# Editing a nanobody against a chalcone isomerase family protein

The target was a chalcone isomerase family protein from Alcanivorax's relative, Alloalcanivorax.

Target sequence: MFAVVLCPILSATVGARPFDAMPACSQAEVKALRFITVGRASLHRPDCNTTSPLSAPLRLDFTYYREIPGDAFAKAARKIIKRNLPAVAFKRLASRIDAFNAAYQTIQEGDRYSLDYHADGTLVLLLNGEAVAREKGDDFASAYLSIWFGERPYSDALKAALMDVGS

Starting nanobody, numbered sequentially along the chain: EVQLVESGGGLVQAGGSLRLFCAASGFPSDSIFSAWLRQAPGKRREWVALIQQSGRTEYADSVKDRFTISRDNAKNTVSLQMNSLKPEDTAIYFCARLGLDFELLWGQGTQVTVSS

Computed backbone of the complex, before any changes:
């Protein structure tokens, strides 16, 4: 049995892609109008048994099936973060949120956004694997992830599906 | 506080045509897409036609080549031209819109009845 050694690579040289190796712990369809699937989301973590969805490192992947304008992402993100935070906290973060959201681009069918939350507290937005925005701080990352995991998330059904990691 | 209003429904004989209109009132916002859905008696609501912001259209197989969705951005309206109508097309027709803030808007619906 010869399937042995396409394991070529220096596993000790970790730095480049820890997020690509993280397993998908959950996935769900993203729906509009309750009847129209616009994409699929997946949550990736080093250990799928963790109890905290906001613990770094993690990746949220979104693959889209339809054209979505970039300013739609920016508007939705700002609105949902604002409703999940106290007003004072939102005011402190607003300029950083707006700067991060300015990186959203119009996407086409098959395009993928990823949010990578790094152990050093950096949140990175990637479009098709290329970083388009980054912002440092666990305060920012927690606020941003509240879009999906906050008390008033984008979708309660999506939150429940992504949080159901084999419990 | 409904912002979408359908019109153009009514009674029509089989083989006939009807044009539905959906007007948005209030401050207009661009949409990710607009759609027509329908609900026949005793059936689940189903989508019928969709138009994306780019103008790309999609249709359910049951209405393909008979129905045409179109949009007039200047008037903030979406319409559905329905040709070669069949009794099976009898339903309440709803317009819907997914706004750029991912907010869902629904109309109240308009009845279409196709007599044999």
């Amino acid at each position: 049995m010869f399937a042995v050694v396409l394991c070529p690579i220096l596993s000790a040289t970790v730095g480049a892609r820890p997020f690509d190796a993280m397993p998908a712990c959950s996935q769900a369809e993203v729906k509009a109008l309750r009847f129209i699937t616009v994409g699929r989301a997946s949550l990736h973590r080093p250990d799928c048994n963790t109890t905290s969805p906001l613990s770094a490192p993690l990746r949220l992947d979104f693959t889209y099936y339809r054209e979505i304008p970039g300013d739609a992402f920016a508007k939705a993100a700002r609105k949902i973060i604002k409703r999940n935070l106290p007003a004072v906290a939102f005011k402190r973060l607003a300029s950083r949120i707006d700067a991060f959201n300015a990186a959203y681009q119009t996407i086409q069918e098959g395009d993928r956004y990823s949010l990578d939350y790094h152990a050093d507290g950096t949140l990175v937005l990637l479009l098709n694997g290329e970083a388009v925005a980054r912002e440092k701080g666990d305060d920012f990352a927690s606020a941003y992830l509240s879009i999906w995991f906050g008390e008033r998330p984008y979708s309660d059904a999506l939150k429940a599906a992504l949080m159901d990691v084999g419990s | 506080e409904v912002q979408l209003v359908e019109s153009g429904g009514g009674l029509v004989q089989a083989g006939g045509s009807l044009r539905l209109f959906c007007a948005a009132s209030g401050f207009p916002s661009d949409s990710i897409f607009s759609a027509w859905l329908r609900q026949a008696p005793g059936k689940r609501r189903e989508w019928v036609a969709l138009i994306q912001q780019s103008g790309r259209t999609e249709y359910a197989d049951s209405v393909k080549d008979r129905f045409t969705i179109s949009r007039d951005n200047a008037k903030n309206t979406v319409s559905l031209q329905m040709n070669s109508l069949k009794p099976e097309d009898t339903a309440i027709y709803f317009c819907a819109r997914l706004g750029l803030d991912f907010e869902l808007l629904w109309g109240q619906g308009t009845q279409v009845t196709v007599s044999s």

Every structure and binding outcome here was computed rather than measured.

## 1. Asparagine in place of Gln53

The first variant put asparagine in place of Gln53, in the binder's CDR2, and computed binding stayed about level. The glutamine had only grazed the target's Pro69, and the shorter asparagine found no lasting partner, so there was probably little to lose. The starting design remained the parent.

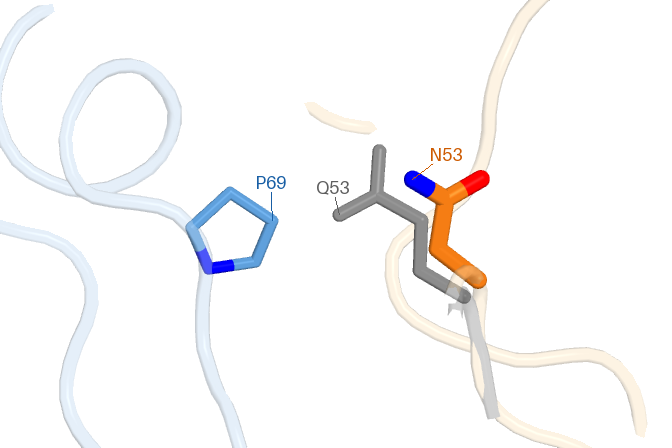
Asparagine in place of Gln53 near the target's Pro69, with the old side chain gray, the new one orange and the target residue blue. Here and below, any dashes link polar atoms that lie close in one sampled model; the text follows the consensus of the predictions, so the two can differ.

## 2. Proline in place of Leu50

With proline in place of Leu50, also in CDR2, the modelled interface deteriorated. Leucine had rested against the target's Ile36, while the variant could not be placed reliably on the target. Proline restricts the backbone and offers less hydrophobic reach, and either may have mattered. Leucine stayed.

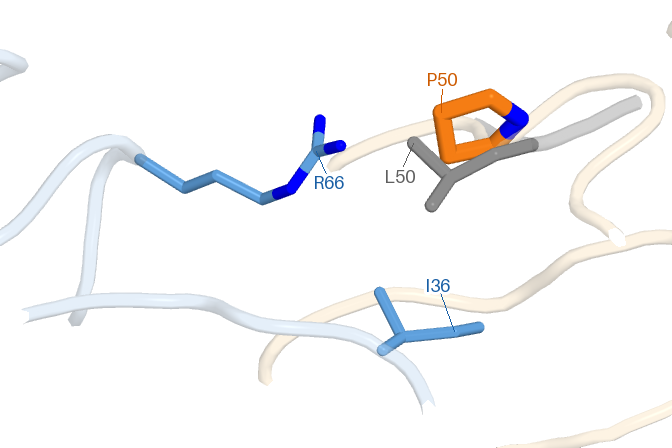
Proline in place of Leu50, with the target's Ile36 and Arg66.

## 3. Serine in place of Leu100

Over in CDR3, serine in place of Leu100 made no real difference to the prediction. A nonpolar contact with the target's Ala72 gave way to a hydrogen bond with Lys75 on the same helix. That looked like an even trade, and the parent was kept.

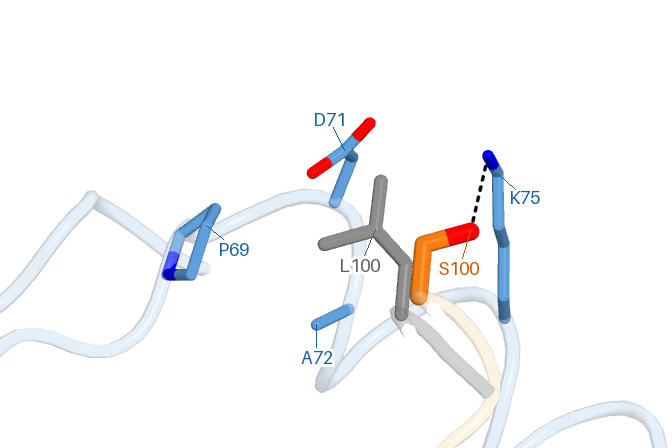
Serine in place of Leu100, with the target's Pro69, Asp71, Ala72 and Lys75.

## 4. Threonine in place of Arg97

Threonine in place of Arg97, again in CDR3, left computed binding much as it was and was not adopted. Arginine had just brushed the target's Leu33, and threonine made no consistent contact. Apparently the interface needed neither the length nor the charge.

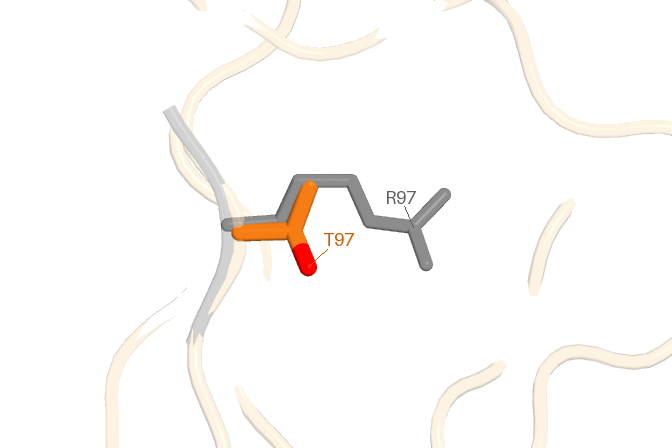
Threonine in place of Arg97, with no target residue near enough to draw.

## 5. Tyrosine in place of Glu58

The variant with tyrosine in place of Glu58, in CDR2, came out behind in the prediction and was dropped. Glutamate had formed a salt bridge with the target's Arg66, which a neutral ring cannot do. But the variant's position on the target was too uncertain to pin the result on that loss.

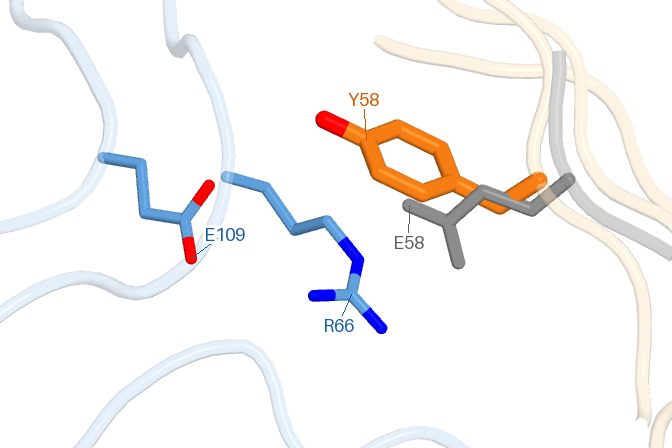
Tyrosine in place of Glu58, with the target's Arg66 and Glu109.

## 6. Asparagine in place of Leu50

With asparagine in place of the binder's Leu50, computed binding went down, so the parent stood. As with proline, no dependable bound arrangement emerged. Asparagine is close to leucine in size but polar, which suggested that this spot beside the target's Ile36 preferred a sizeable hydrophobic group.

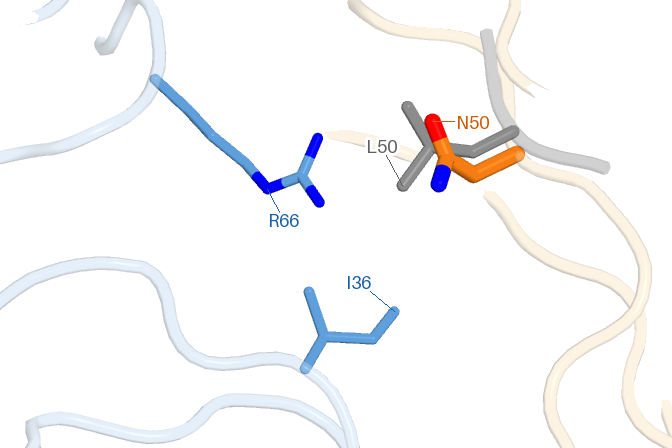
Asparagine in place of Leu50, with the target's Ile36 and Arg66.

## 7. Methionine in place of Leu104

Next came methionine in place of Leu104, in CDR3, and the modelled interface improved. Leucine had lain against Leu33 in a target loop; the longer, more flexible methionine reached the neighbouring Arg34 too. Elsewhere, the binder's Asp101 settled against the target's Lys79. Either gain may have helped, and this variant became the parent.

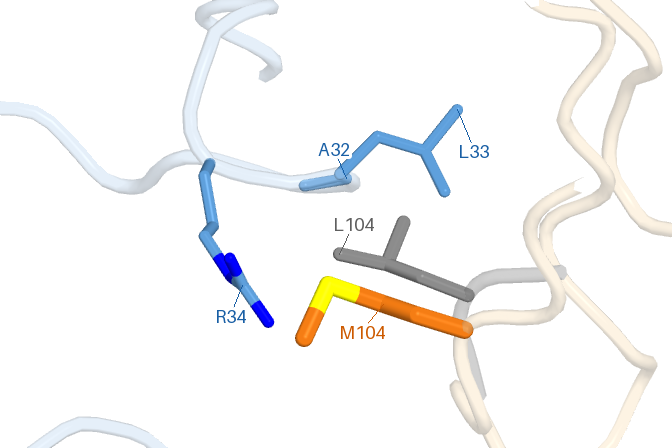
Methionine in place of Leu104, with the target's Ala32, Leu33 and Arg34.

## 8. Tyrosine in place of Glu58, alongside Met104

Tyrosine in place of Glu58 returned on the new parent, and this time the prediction was roughly a tie. The salt bridge went, but the ring leaned on the target's Arg66 and hydrogen-bonded to its Glu109. The binder's Gln52 also met that arginine, while its Asp101 lost the packing against the target's Lys79.

So new contacts could apparently make up for the salt bridge, and the same edit could fare differently on different parents. Glutamate was retained.

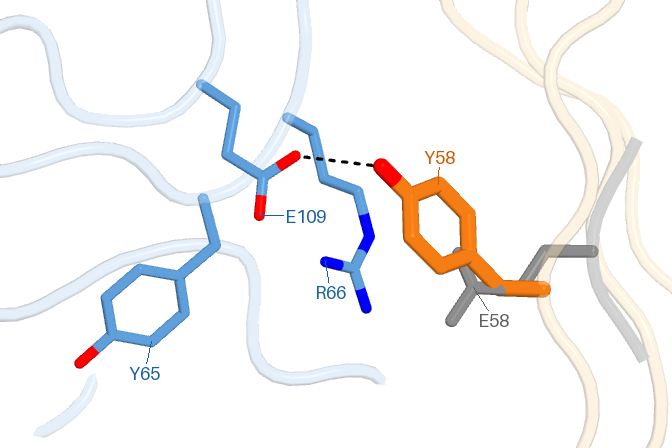
Tyrosine in place of Glu58, with the target's Tyr65, Arg66 and Glu109.

## 9. Phenylalanine in place of Ile32

In CDR1, phenylalanine in place of Ile32 sent computed binding down. Isoleucine had nestled among the target's Ile68, Pro69 and Ala72, and the ring kept only Pro69. The binder's Leu98 picked up the target's Leu33, but Asp101 of the binder eased off the target's Lys79. A flat, bulky ring presumably fitted less well than a compact branch, and it was discarded.

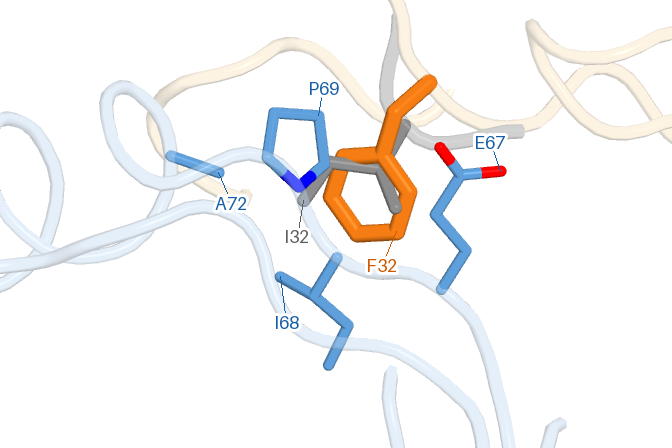
Phenylalanine in place of Ile32, with the target's Glu67, Ile68, Pro69 and Ala72.

## 10. Leucine in place of Gln52

Leucine in place of Gln52, in CDR2, came out ahead in the prediction. Glutamine had hydrogen-bonded to the backbone of the target's Glu67; leucine lay against that residue instead. Remember that even a charged residue has nonpolar carbons to pack against.

The binder's Gln53 also closed onto the target's Pro69, although its framework Arg45 came near another positive charge, the target's Arg34. Better packing plausibly outweighed the costs. The parent now carried Leu52 and Met104.

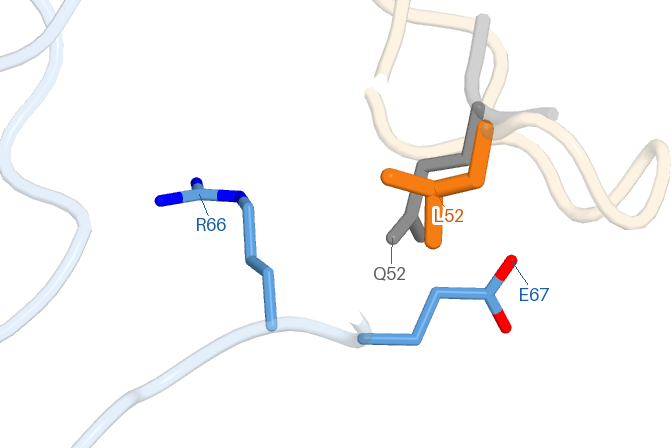
Leucine in place of Gln52, with the target's Arg66 and Glu67.

## 11. Glutamate in place of Leu50

With glutamate in place of the binder's Leu50, the modelled interface deteriorated sharply. In this parent, leucine sat against the target's Arg66. Glutamate kept that contact and added a salt bridge, and the binder's Arg45 moved clear of the target's Arg34.

What could have outweighed that? The binder's Leu37 and Leu52 lost the target's Phe35 and Glu67, respectively, and partly burying a charge may have cost more than the bridge repaid. Like proline and asparagine, glutamate was set aside.

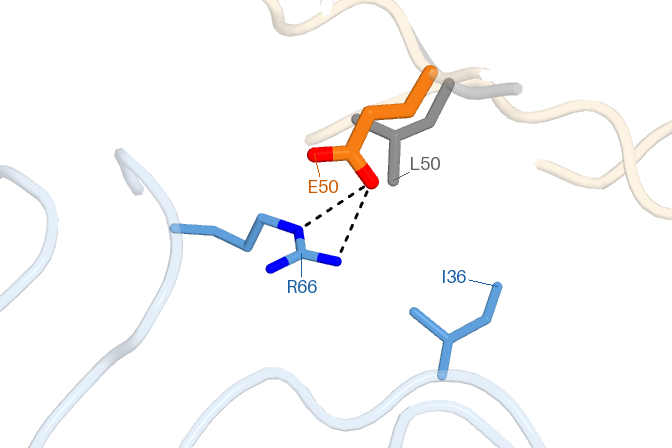
Glutamate in place of Leu50, with the target's Ile36 and Arg66.

## 12. Phenylalanine in place of Leu100

Phenylalanine in place of the binder's Leu100 came out behind in the prediction and was not kept. Leucine by now only skimmed the target's Pro69, Asp71, Ala72 and Lys75. The ring pressed against them all, and the binder's Arg45 no longer crowded the target's Arg34. Those seemingly helpful changes did not explain the result.

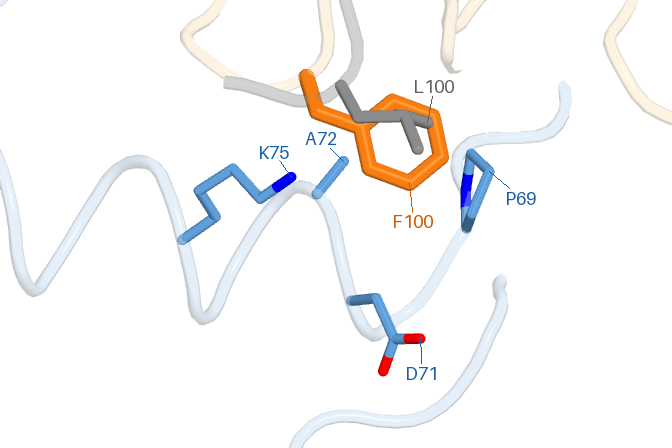
Phenylalanine in place of Leu100, with the target's Pro69, Asp71, Ala72 and Lys75.

## 13. Glutamine in place of Ile32

With glutamine in place of the binder's Ile32, computed binding went down steeply. Glutamine held on to the target's Pro69 and Ala72 but lost Ile68, and the binder's Phe102 came away from the target's Ile68 and Phe73. A polar amide likely unsettled this hydrophobic cluster. Both replacements here had given up the target's Ile68, and isoleucine stayed.

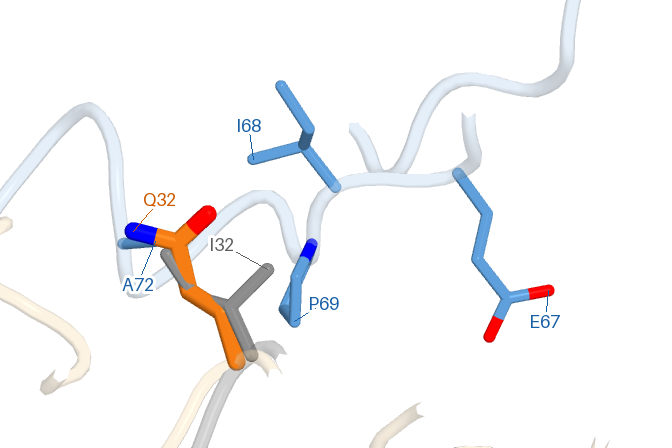
Glutamine in place of Ile32, with the target's Glu67, Ile68, Pro69 and Ala72.

## 14. Glutamate in place of Met104

Glutamate in place of the binder's Met104 improved the modelled interface and joined Leu52 in the parent. It gave up packing against the target's Arg34, but still rested on Leu33 and now hydrogen-bonded to that residue's backbone. A carboxylate is a good partner for a loop's exposed backbone NH.

At the target's Lys79, the binder's Asp101 gained a backbone hydrogen bond while its Glu103 lost a salt bridge. The binder's Arg45 also drew away from the target's Arg34. The new hydrogen bonds and reduced repulsion may all have contributed.

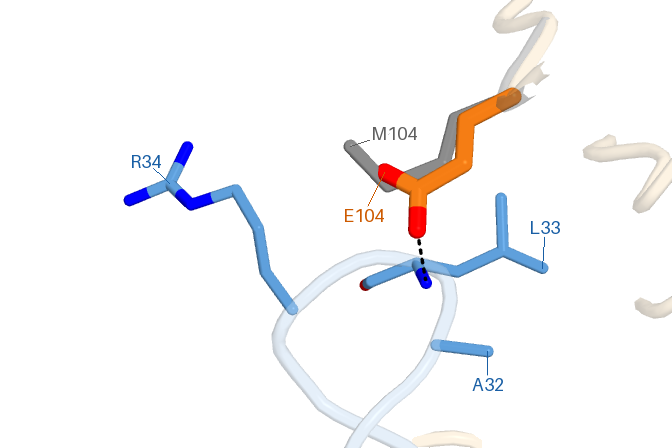
Glutamate in place of Met104, with the target's Ala32, Leu33 and Arg34.

## 15. Isoleucine in place of Glu104

The variant with isoleucine in place of Glu104 came out far behind in the prediction. Isoleucine still touched the target's Leu33, but its side chain could not hydrogen-bond, and the binder's Asp101 lost its backbone bond with the target's Lys79.

The binder's Glu103 regained its salt bridge to that lysine, and its Phe33 met the target's Ala32, evidently without compensating. This supported the idea that the hydrogen bonds mattered. Glutamate remained.

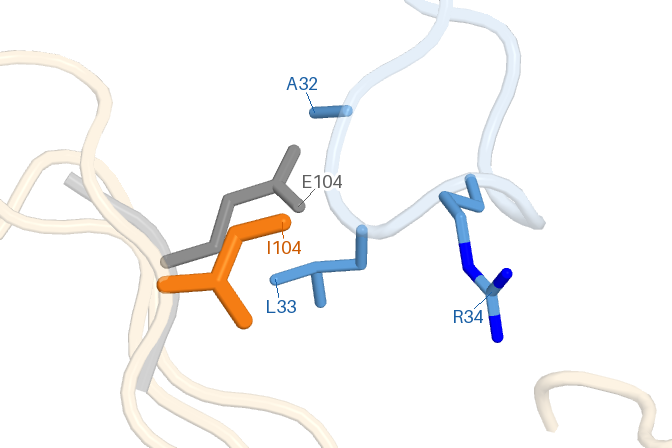
Isoleucine in place of Glu104, with the target's Ala32, Leu33 and Arg34.

## 16. Methionine in place of Ala35

With methionine in place of Ala35, in CDR1, computed binding went down, leaving the parent unchanged. Alanine had scarcely reached the target's Ile36; methionine lay against both that residue and Leu33, and the binder's Glu104 gained the target's Ala32.

However, the binder's Arg45 again approached the target's Arg34, and the backbone hydrogen bond between binder Asp101 and target Lys79 disappeared. The extra bulk may have nudged the partners out of their preferred fit.

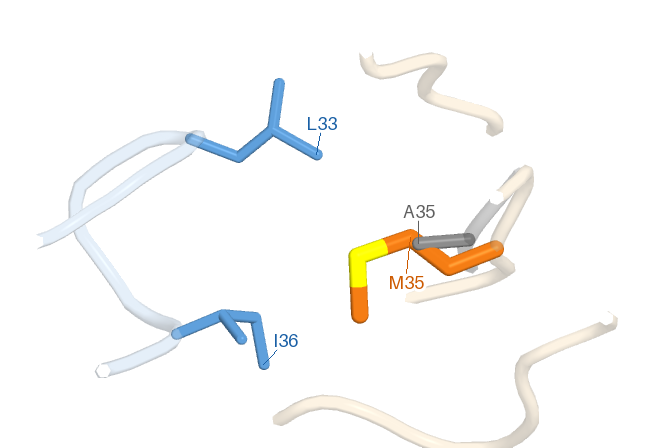
Methionine in place of Ala35, with the target's Leu33 and Ile36.

## What the target wanted from a binder

The best design carried leucine in place of Gln52 and glutamate in place of Leu104. It came out far ahead of the start in the prediction, with a confidently modelled interface.

Final sequence: EVQLVESGGGLVQAGGSLRLFCAASGFPSDSIFSAWLRQAPGKRREWVALILQSGRTEYADSVKDRFTISRDNAKNTVSLQMNSLKPEDTAIYFCARLGLDFEELWGQGTQVTVSS

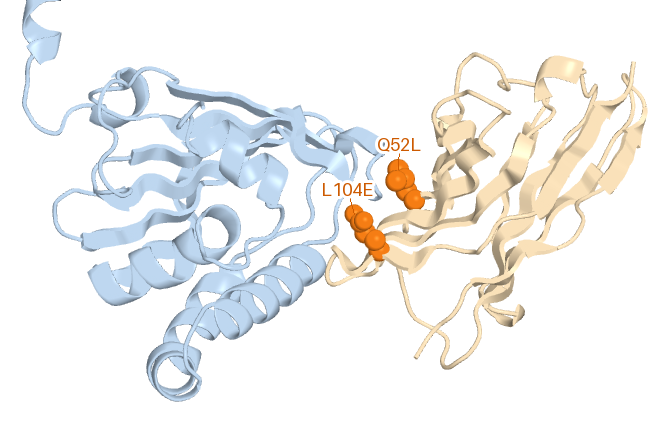
The final complex, with the target pale blue, the binder pale orange and the binder's Leu52 and Glu104 as orange spheres.

The predictions favored hydrophobic cover in two places. The target loop bearing Leu33, Phe35 and Ile36 was met by the binder's Phe33 and Ala96 and by framework residues including Leu37, Trp47 and Trp106. The patch around the target's Ile68 and Ala72 took the binder's Ile32 and Phe102. Salt bridges joined binder Glu58 to target Arg66, and binder Asp101 to target Lys79. Of these binder positions, only 32 and 58 were edited, so the others' importance was inferred from structure alone.

Among the side chains tried, the predictions favored compact, branched isoleucine at 32, leucine at 50 and 52, small alanine at 35, and at 104 a glutamate able to hydrogen-bond to the target's backbone. They tolerated smaller polar residues at 53, 97 and 100, while tyrosine at 58 at best broke even. They disfavored polar residues at 32 or 50, proline at 50, isoleucine at 104, and added bulk at 32, 35 or 100, even where an edit brought new contacts.